The starting design is a 75-residue minibinder against an archaeal ribosomal protein of the eL8/eL30/eS12/Gadd45 family.

Target sequence: MSELDEALKEEKLIIGRDRTLKLLKNDKLKKIFIASNCDEDVREEIKKYAKISKVEVIELKIDNIELGAMCKKPFAISVLSY

Starting binder: GLSVPTLIALVRLYAEAGDRRRLRRALRRLYRAAERMPLSPALRQEAYFVIFYYSQKYFPFGDEIFDEDAEDDDD

Predicted structure:
Amino acid sequence: MSELDEALKEEKLIIGRDRTLKLLKNDKLKKIFIASNCDEDVREEIKKYAKISKVEVIELKIDNIELGAMCKKPFAISVLSY
Amino acid sequence: GLSVPTLIALVRLYAEAGDRRRLRRALRRLYRAAERMPLSPALRQEAYFVIFYYSQKYFPFGDEIFDEDAEDDDD
Repeated sequence: MSELDEALKEEKLIIGRDRTLKLLKNDKLKKIFIASNCDEDVREEIKKYAKISKVEVIELKIDNIELGAMCKKPFAISVLSY
Repeated sequence: GLSVPTLIALVRLYAEAGDRRRLRRALRRLYRAAERMPLSPALRQEAYFVIFYYSQKYFPFGDEIFDEDAEDDDD
């Protein structure tokens, strides 16, 4: 069972770069997932702050359309966290 | 608040006008309405298609527009 499958069981999934960065800067996150086609600048910004906050970043092999579908959303998701 | 058919029409209008700010706002409002309101299955399906199509077309990295904390910016 993948780390993503475990995360999808959580009720407190955070969707989006901006909300993830906000919570990351306040030390409120456990784990971050990044879609395979996430924009390079977004990926680097997330990894920078996650390293400082010592939050694990998992780079997925699925793209943002598939990640959105796995979260049952009618839009693509590049950054998912909890 | 605006009805789902009205929000769909506004999404199309703002996309044609090139008004990215209002398009983003309309898409967020449409998503919230489609989640909260009792809609026919056909109308909900149409709303989700509009959300997917226009968000991909105009905001391909646009998970920030559907960020659940992002905005009460309704002006």

The binder's second and third helices set Tyr31, Tyr48, Ile51, Phe52 and Gln56 against a hydrophobic patch formed by target Ile65, Pro74 and Phe75. Further along, binder Asp63 hydrogen-bonds to the backbone of target Ser78 and Val79, and an acidic tail gathers around target Arg19. All structures and binding changes described here are computed predictions, not observations.

## Variant 1: D69E

D69E lengthens binder Asp69, which forms a salt bridge with target Arg19. The prediction flags this as making little or no difference to affinity, so Asp69 stays. Glu69 cannot be placed reliably, leaving it unclear whether the bridge survives.

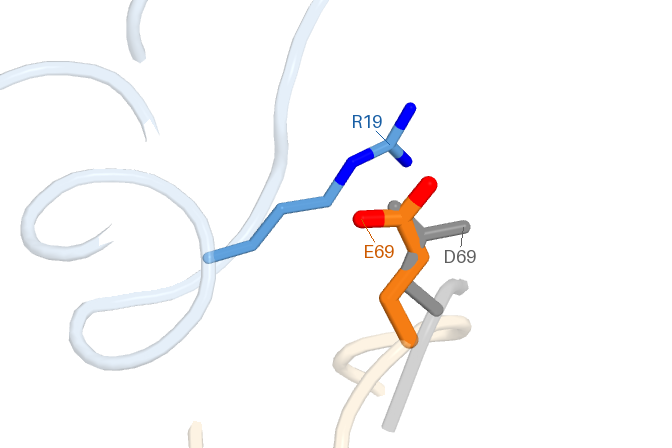
D69E near target Arg19, with the old side chain gray, the new one orange and target residues blue. The close-ups each come from a single predicted structure, whose polar contacts are dashed; some don't hold up in repeat predictions, and the text doesn't count them.

## Variant 2: G62P/E68P

Prolines replace binder Gly62, which has no lasting target contact, and Glu68, which pairs with target Arg19. Given G62P/E68P, the model expects greatly improved binding, and this becomes the running best.

Pro62 rests on target Ala76 and Pro68 on Arg19. Binder Phe61 reaches target Val42, and binder Asp63 gains Phe75 and a backbone hydrogen bond with Ala76, although two hydrogen bonds elsewhere disappear. Proline restricts the backbone and may hold this segment in its bound shape, but neither substitution can be credited alone.

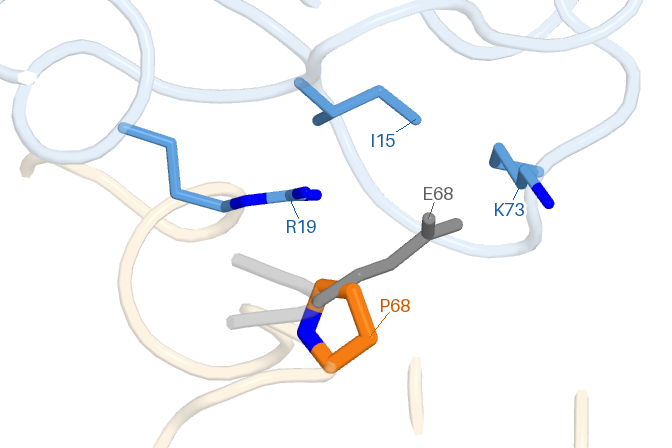
E68P with target Ile15, Arg19 and Lys73.

## Variant 3: F66L/D67T

Binder Phe66 lies against target Phe75, and binder Asp67 now forms a salt bridge with target Arg19. Applied to the running best, F66L/D67T is predicted to disfavor binding strongly, and it is dropped.

Both new residues touch the same partners, but the salt bridge goes, as does binder Tyr31's hydrogen bond to target Lys73. Losing the aromatic ring, the charge or both could be responsible.

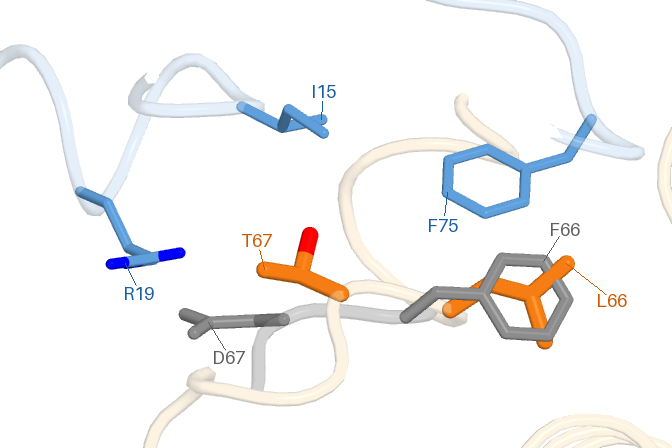
F66L/D67T with target Ile15, Arg19 and Phe75.

## Variant 4: F52L

Binder Phe52 spans target Ile65 and Pro74, with a backbone hydrogen bond to the latter. Were the binder to take on F52L, the expected result would be a loss of binding, so Phe52 stays.

Leu52 keeps the Pro74 interactions but trades Ile65 for Phe75. The smaller side chain probably cannot stretch across the patch.

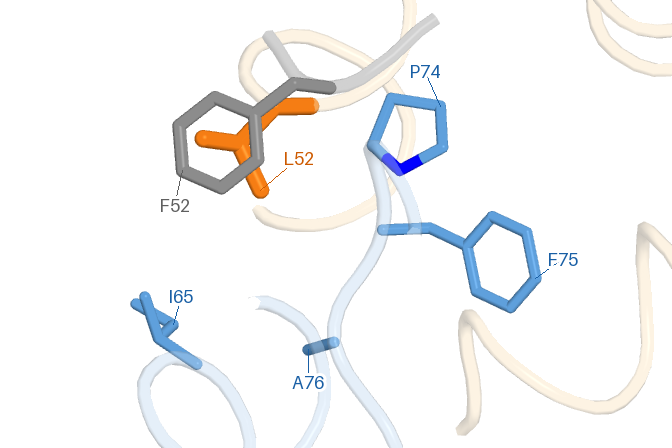
F52L with target Ile65, Pro74, Phe75 and Ala76.

## Variant 5: Q56L/F61Q

In the running best, binder Gln56 has no consistent partner, while Phe61 touches target Asp39 and Val42. On this prediction, Q56L/F61Q would make binding stronger, and both substitutions are carried forward.

Leu56 meets target Ile65, and Gln61 retains Val42. Leucine plausibly extends the hydrophobic cover, while glutamine may suit a partly polar edge. Their contributions are not separated.

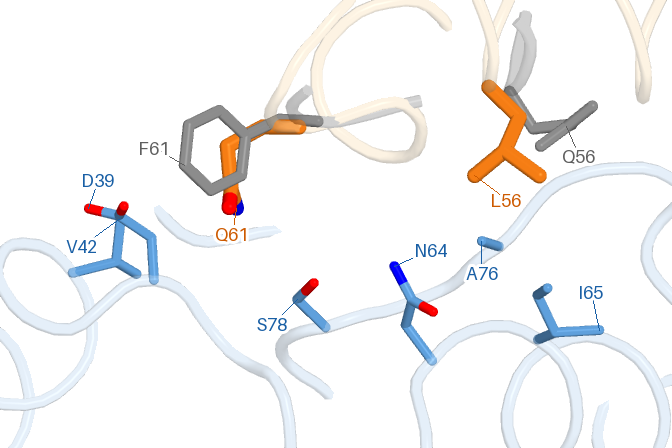
Q56L/F61Q with target residues including Asp39, Val42 and Ile65.

## Variant 6: Q61D/E64D

Binder Gln61 touches target Val42. Binder Glu64 lies along target Gly16, Arg17 and Asp18, hydrogen-bonding to the backbone of the last two. Q61D/E64D is flagged for a large predicted loss of affinity and is set aside.

Neither aspartate has a dependable modelled position. Extra negative charge near target Asp39 or shorter reach at binder position 64 might contribute.

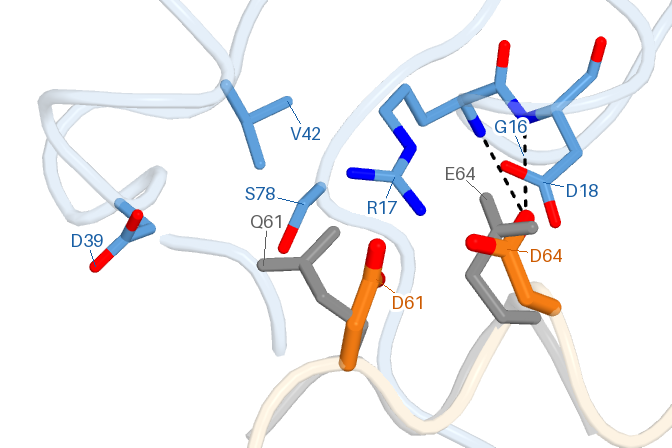
Q61D/E64D with target residues including Arg17, Asp18, Asp39 and Val42.

## Variant 7: D63F/D67R

Binder Asp63 nestles among target Gly16, Phe75 and Ile77 and bonds to the backbone of Ala76, Ser78 and Val79. Binder Asp67 sits by target Asp18 and Arg19. Given D63F/D67R, the model expects sharply diminished binding, so both aspartates remain.

The new contacts are uncertain. Phenylalanine cannot replace a carboxylate's hydrogen bonds, and arginine could repel Arg19, so either change may hurt.

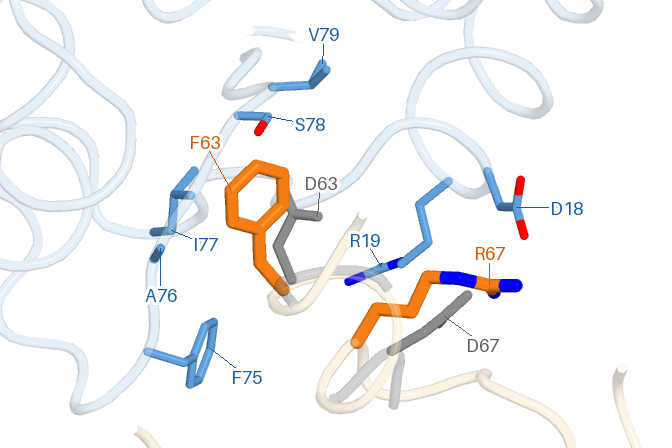
D63F/D67R laid onto the earlier design's pose, with target residues including Arg19, Ser78 and Val79.

## Variant 8: E64D

E64D alone removes one methylene from binder Glu64, beside target Gly16, Arg17 and Asp18. Applied to the running best, it heavily disfavors computed binding and is not kept.

Asp64 retains the backbone hydrogen bonds and even adds a salt bridge with Arg17. However, packing against Gly16 and Arg17 is lost, and binder Pro62 leaves target Ala76. The shorter side chain may keep its bonds only by pulling its neighbors out of place.

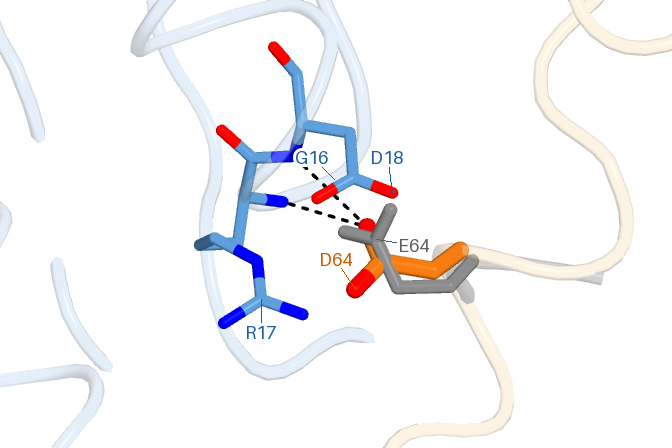
E64D with target Gly16, Arg17 and Asp18.

## Variant 9: Y48K/P68V

Binder Tyr48 leans on target Pro74, and binder Pro68 on target Arg19. Were the binder to take on Y48K/P68V, binding would be expected to fall, so the running best stands.

Lys48 still touches Pro74, but Val68 finds no stable partner. Binder Glu64 loses its hold on target Gly16 and Arg17, while binder Gln61 and Asp63 gain contacts. A looser tail could explain the result, though lysine may share the blame.

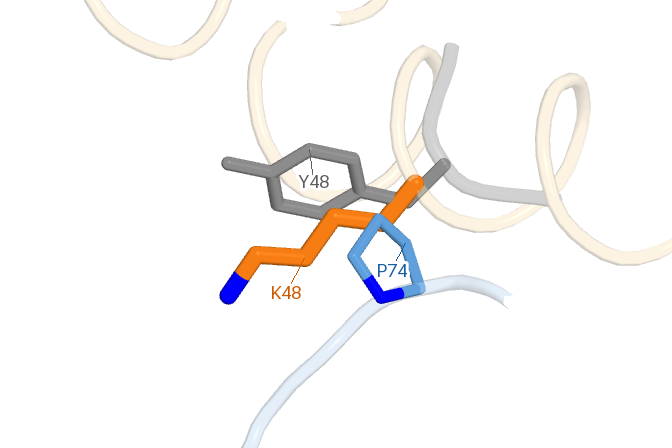
Y48K with target Pro74.

## Variant 10: Q61L

Q61L puts a branched hydrocarbon in place of binder Gln61, next to target Val42. On this prediction, it would make binding much weaker, and glutamine is retained.

Leu61's placement is unresolved, so contacts offer no explanation. Hydrophobicity alone seems an unlikely cause, since earlier designs accommodate phenylalanine here.

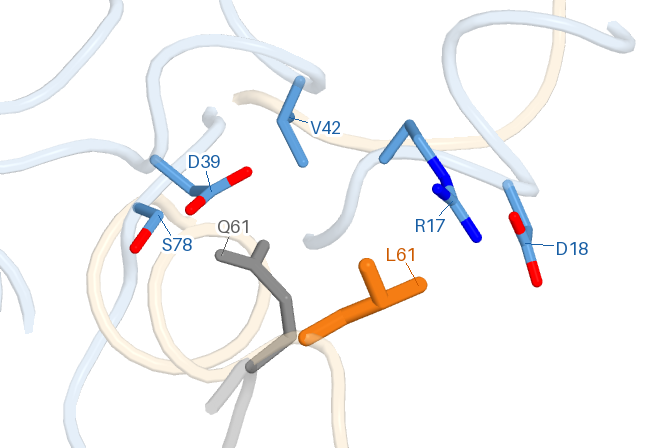
Q61L laid onto the earlier design's pose, with target residues including Asp39 and Val42.

## Variant 11: F52V

F52V shrinks binder Phe52, the bridge between target Ile65 and Pro74. The model flags a steep loss of affinity, and the substitution is discarded.

No trustworthy arrangement emerges for Val52. Still, the decline from phenylalanine through leucine to valine suggests that this position needs bulk and reach.

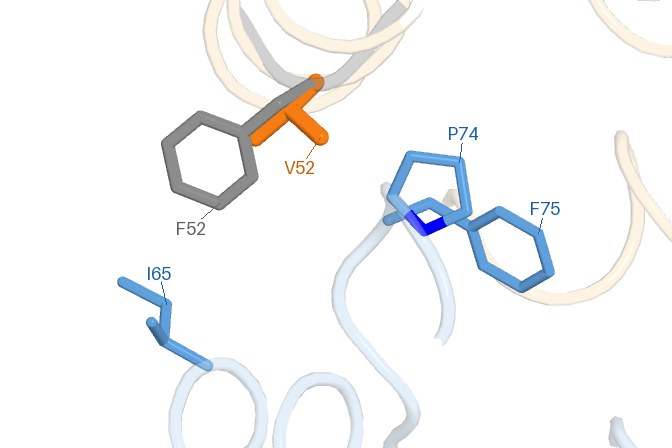
F52V laid onto the earlier design's pose, with target Ile65, Pro74 and Phe75.

## Variant 12: D63E/P68E

Binder Asp63 bonds to the backbone of target Ala76, Ser78 and Val79, while binder Pro68 touches target Arg19. Given D63E/P68E, the model expects diminished binding, and neither is adopted.

Glu63 keeps the Ser78 and Val79 bonds but loses the one to Ala76, and Glu68 does not recover its original salt bridge. Binder Tyr31 and Pro62 also release target Lys73 and Ala76, respectively. A longer acid or a more flexible tail may disturb the fit.

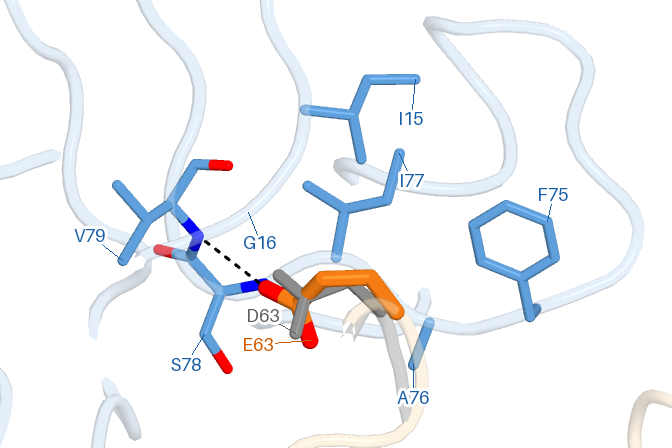
D63E with target residues including Ala76, Ser78 and Val79.

## Variant 13: E64V/F66M

Binder Glu64 bonds to the backbone of target Arg17 and Asp18, and binder Phe66 contacts target Phe75. Applied to the running best, E64V/F66M is computed to disfavor binding and is left behind.

Met66 still meets Phe75, but Val64 touches only target Gly16. Binder Pro62 loses target Ala76, although binder Asp67 regains its salt bridge. The missing hydrogen bonds are a plausible cause, with methionine's share unknown.

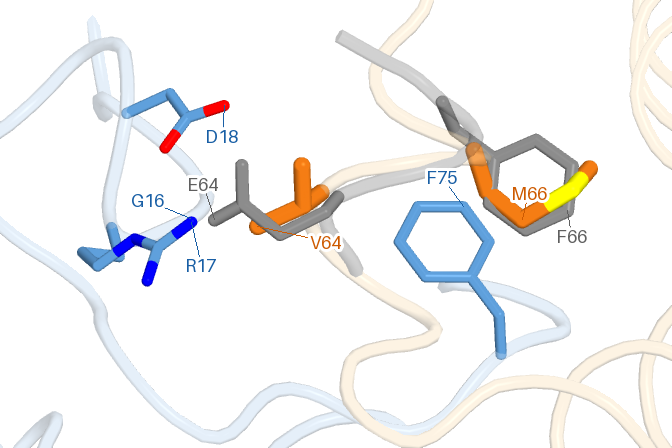
E64V/F66M with target Gly16, Arg17, Asp18 and Phe75.

## Variant 14: Y48R

Binder Tyr48 contacts only target Pro74. Were the binder to take on Y48R, the predicted result would be an improvement in binding, making this the running best.

Arg48 preserves that contact and adds a hydrogen bond to the backbone of target Lys72. Its long stem probably supplies the packing while its tip reaches a carbonyl.

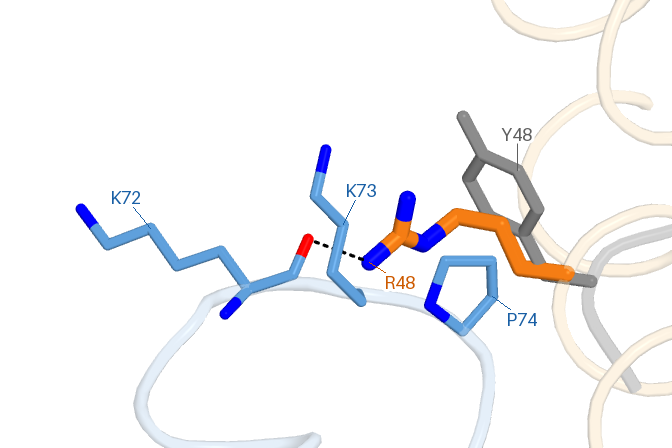
Y48R with target Lys72, Lys73 and Pro74.

## Variant 15: E64D

With Arg48 in place, E64D again shortens the binder glutamate lying along target Gly16 to Asp18. On this prediction, it would make binding weaker, so Glu64 stays.

Asp64 keeps the backbone bonds and pairs with Arg17 but loses Gly16. Binder Asp67 gains a salt bridge to target Arg19, while binder Asp69 loses one to target Lys22. Fit seems to matter more here than a new charge pair.

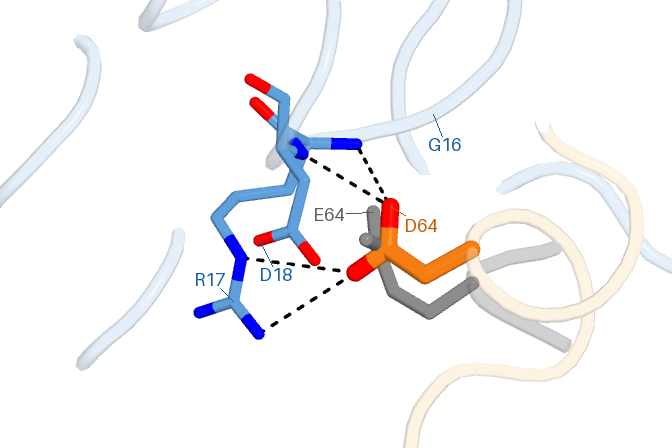
E64D beside target Gly16, Arg17 and Asp18.

## Variant 16: R48Y/I65V

R48Y/I65V reverts binder Arg48, which engages target Lys72 and Pro74, and trims the binder's own Ile65, which has no persistent target contact. The pair is flagged as leaving predicted affinity about unchanged, and the running best stands.

Tyr48 keeps only Pro74, and Val65 also lacks a steady partner. Valine may offset the lost hydrogen bond indirectly, or arginine's advantage may be modest. The contacts do not settle which.

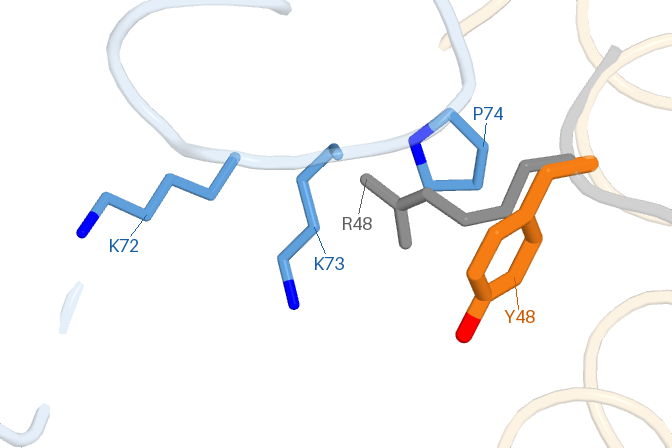
R48Y with target Lys72, Lys73 and Pro74.

## What the target favors

The best design overall carries Y48R/Q56L/F61Q/G62P/E68P and is predicted to bind far better than the start, with a confidently modelled interface.

Final binder: GLSVPTLIALVRLYAEAGDRRRLRRALRRLYRAAERMPLSPALRQEARFVIFYYSLKYFPQPDEIFDPDAEDDDD

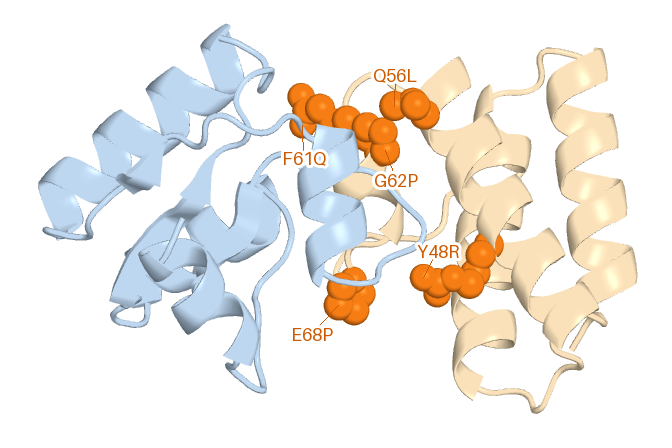
The final complex, with the target pale blue, the binder pale orange and side chains that differ from the start as orange spheres.

The predictions favor broad hydrophobic cover over target Ile65, Pro74 and Phe75. Binder Tyr31, Ile51, Phe52, Leu56 and Phe66 provide it, with the clearest case for a large aromatic at position 52. At the rim, Arg48 combines packing with a hydrogen bond to the target backbone.

They also favor acids of the appropriate length against that backbone: aspartate at binder position 63 for target Ser78 and Val79, and glutamate at 64 for target Arg17 and Asp18 at the start of a helix. Around these, the preferred binder has glutamine at 61, prolines at 62 and 68, and an acidic tail near target Arg19 and Lys22.

The clearest things to avoid are smaller side chains at binder position 52, leucine at 61 and aspartate at 64. Replacing Asp63, Phe66, Asp67 or Pro68 also lowers predicted binding, though that evidence comes only from paired substitutions.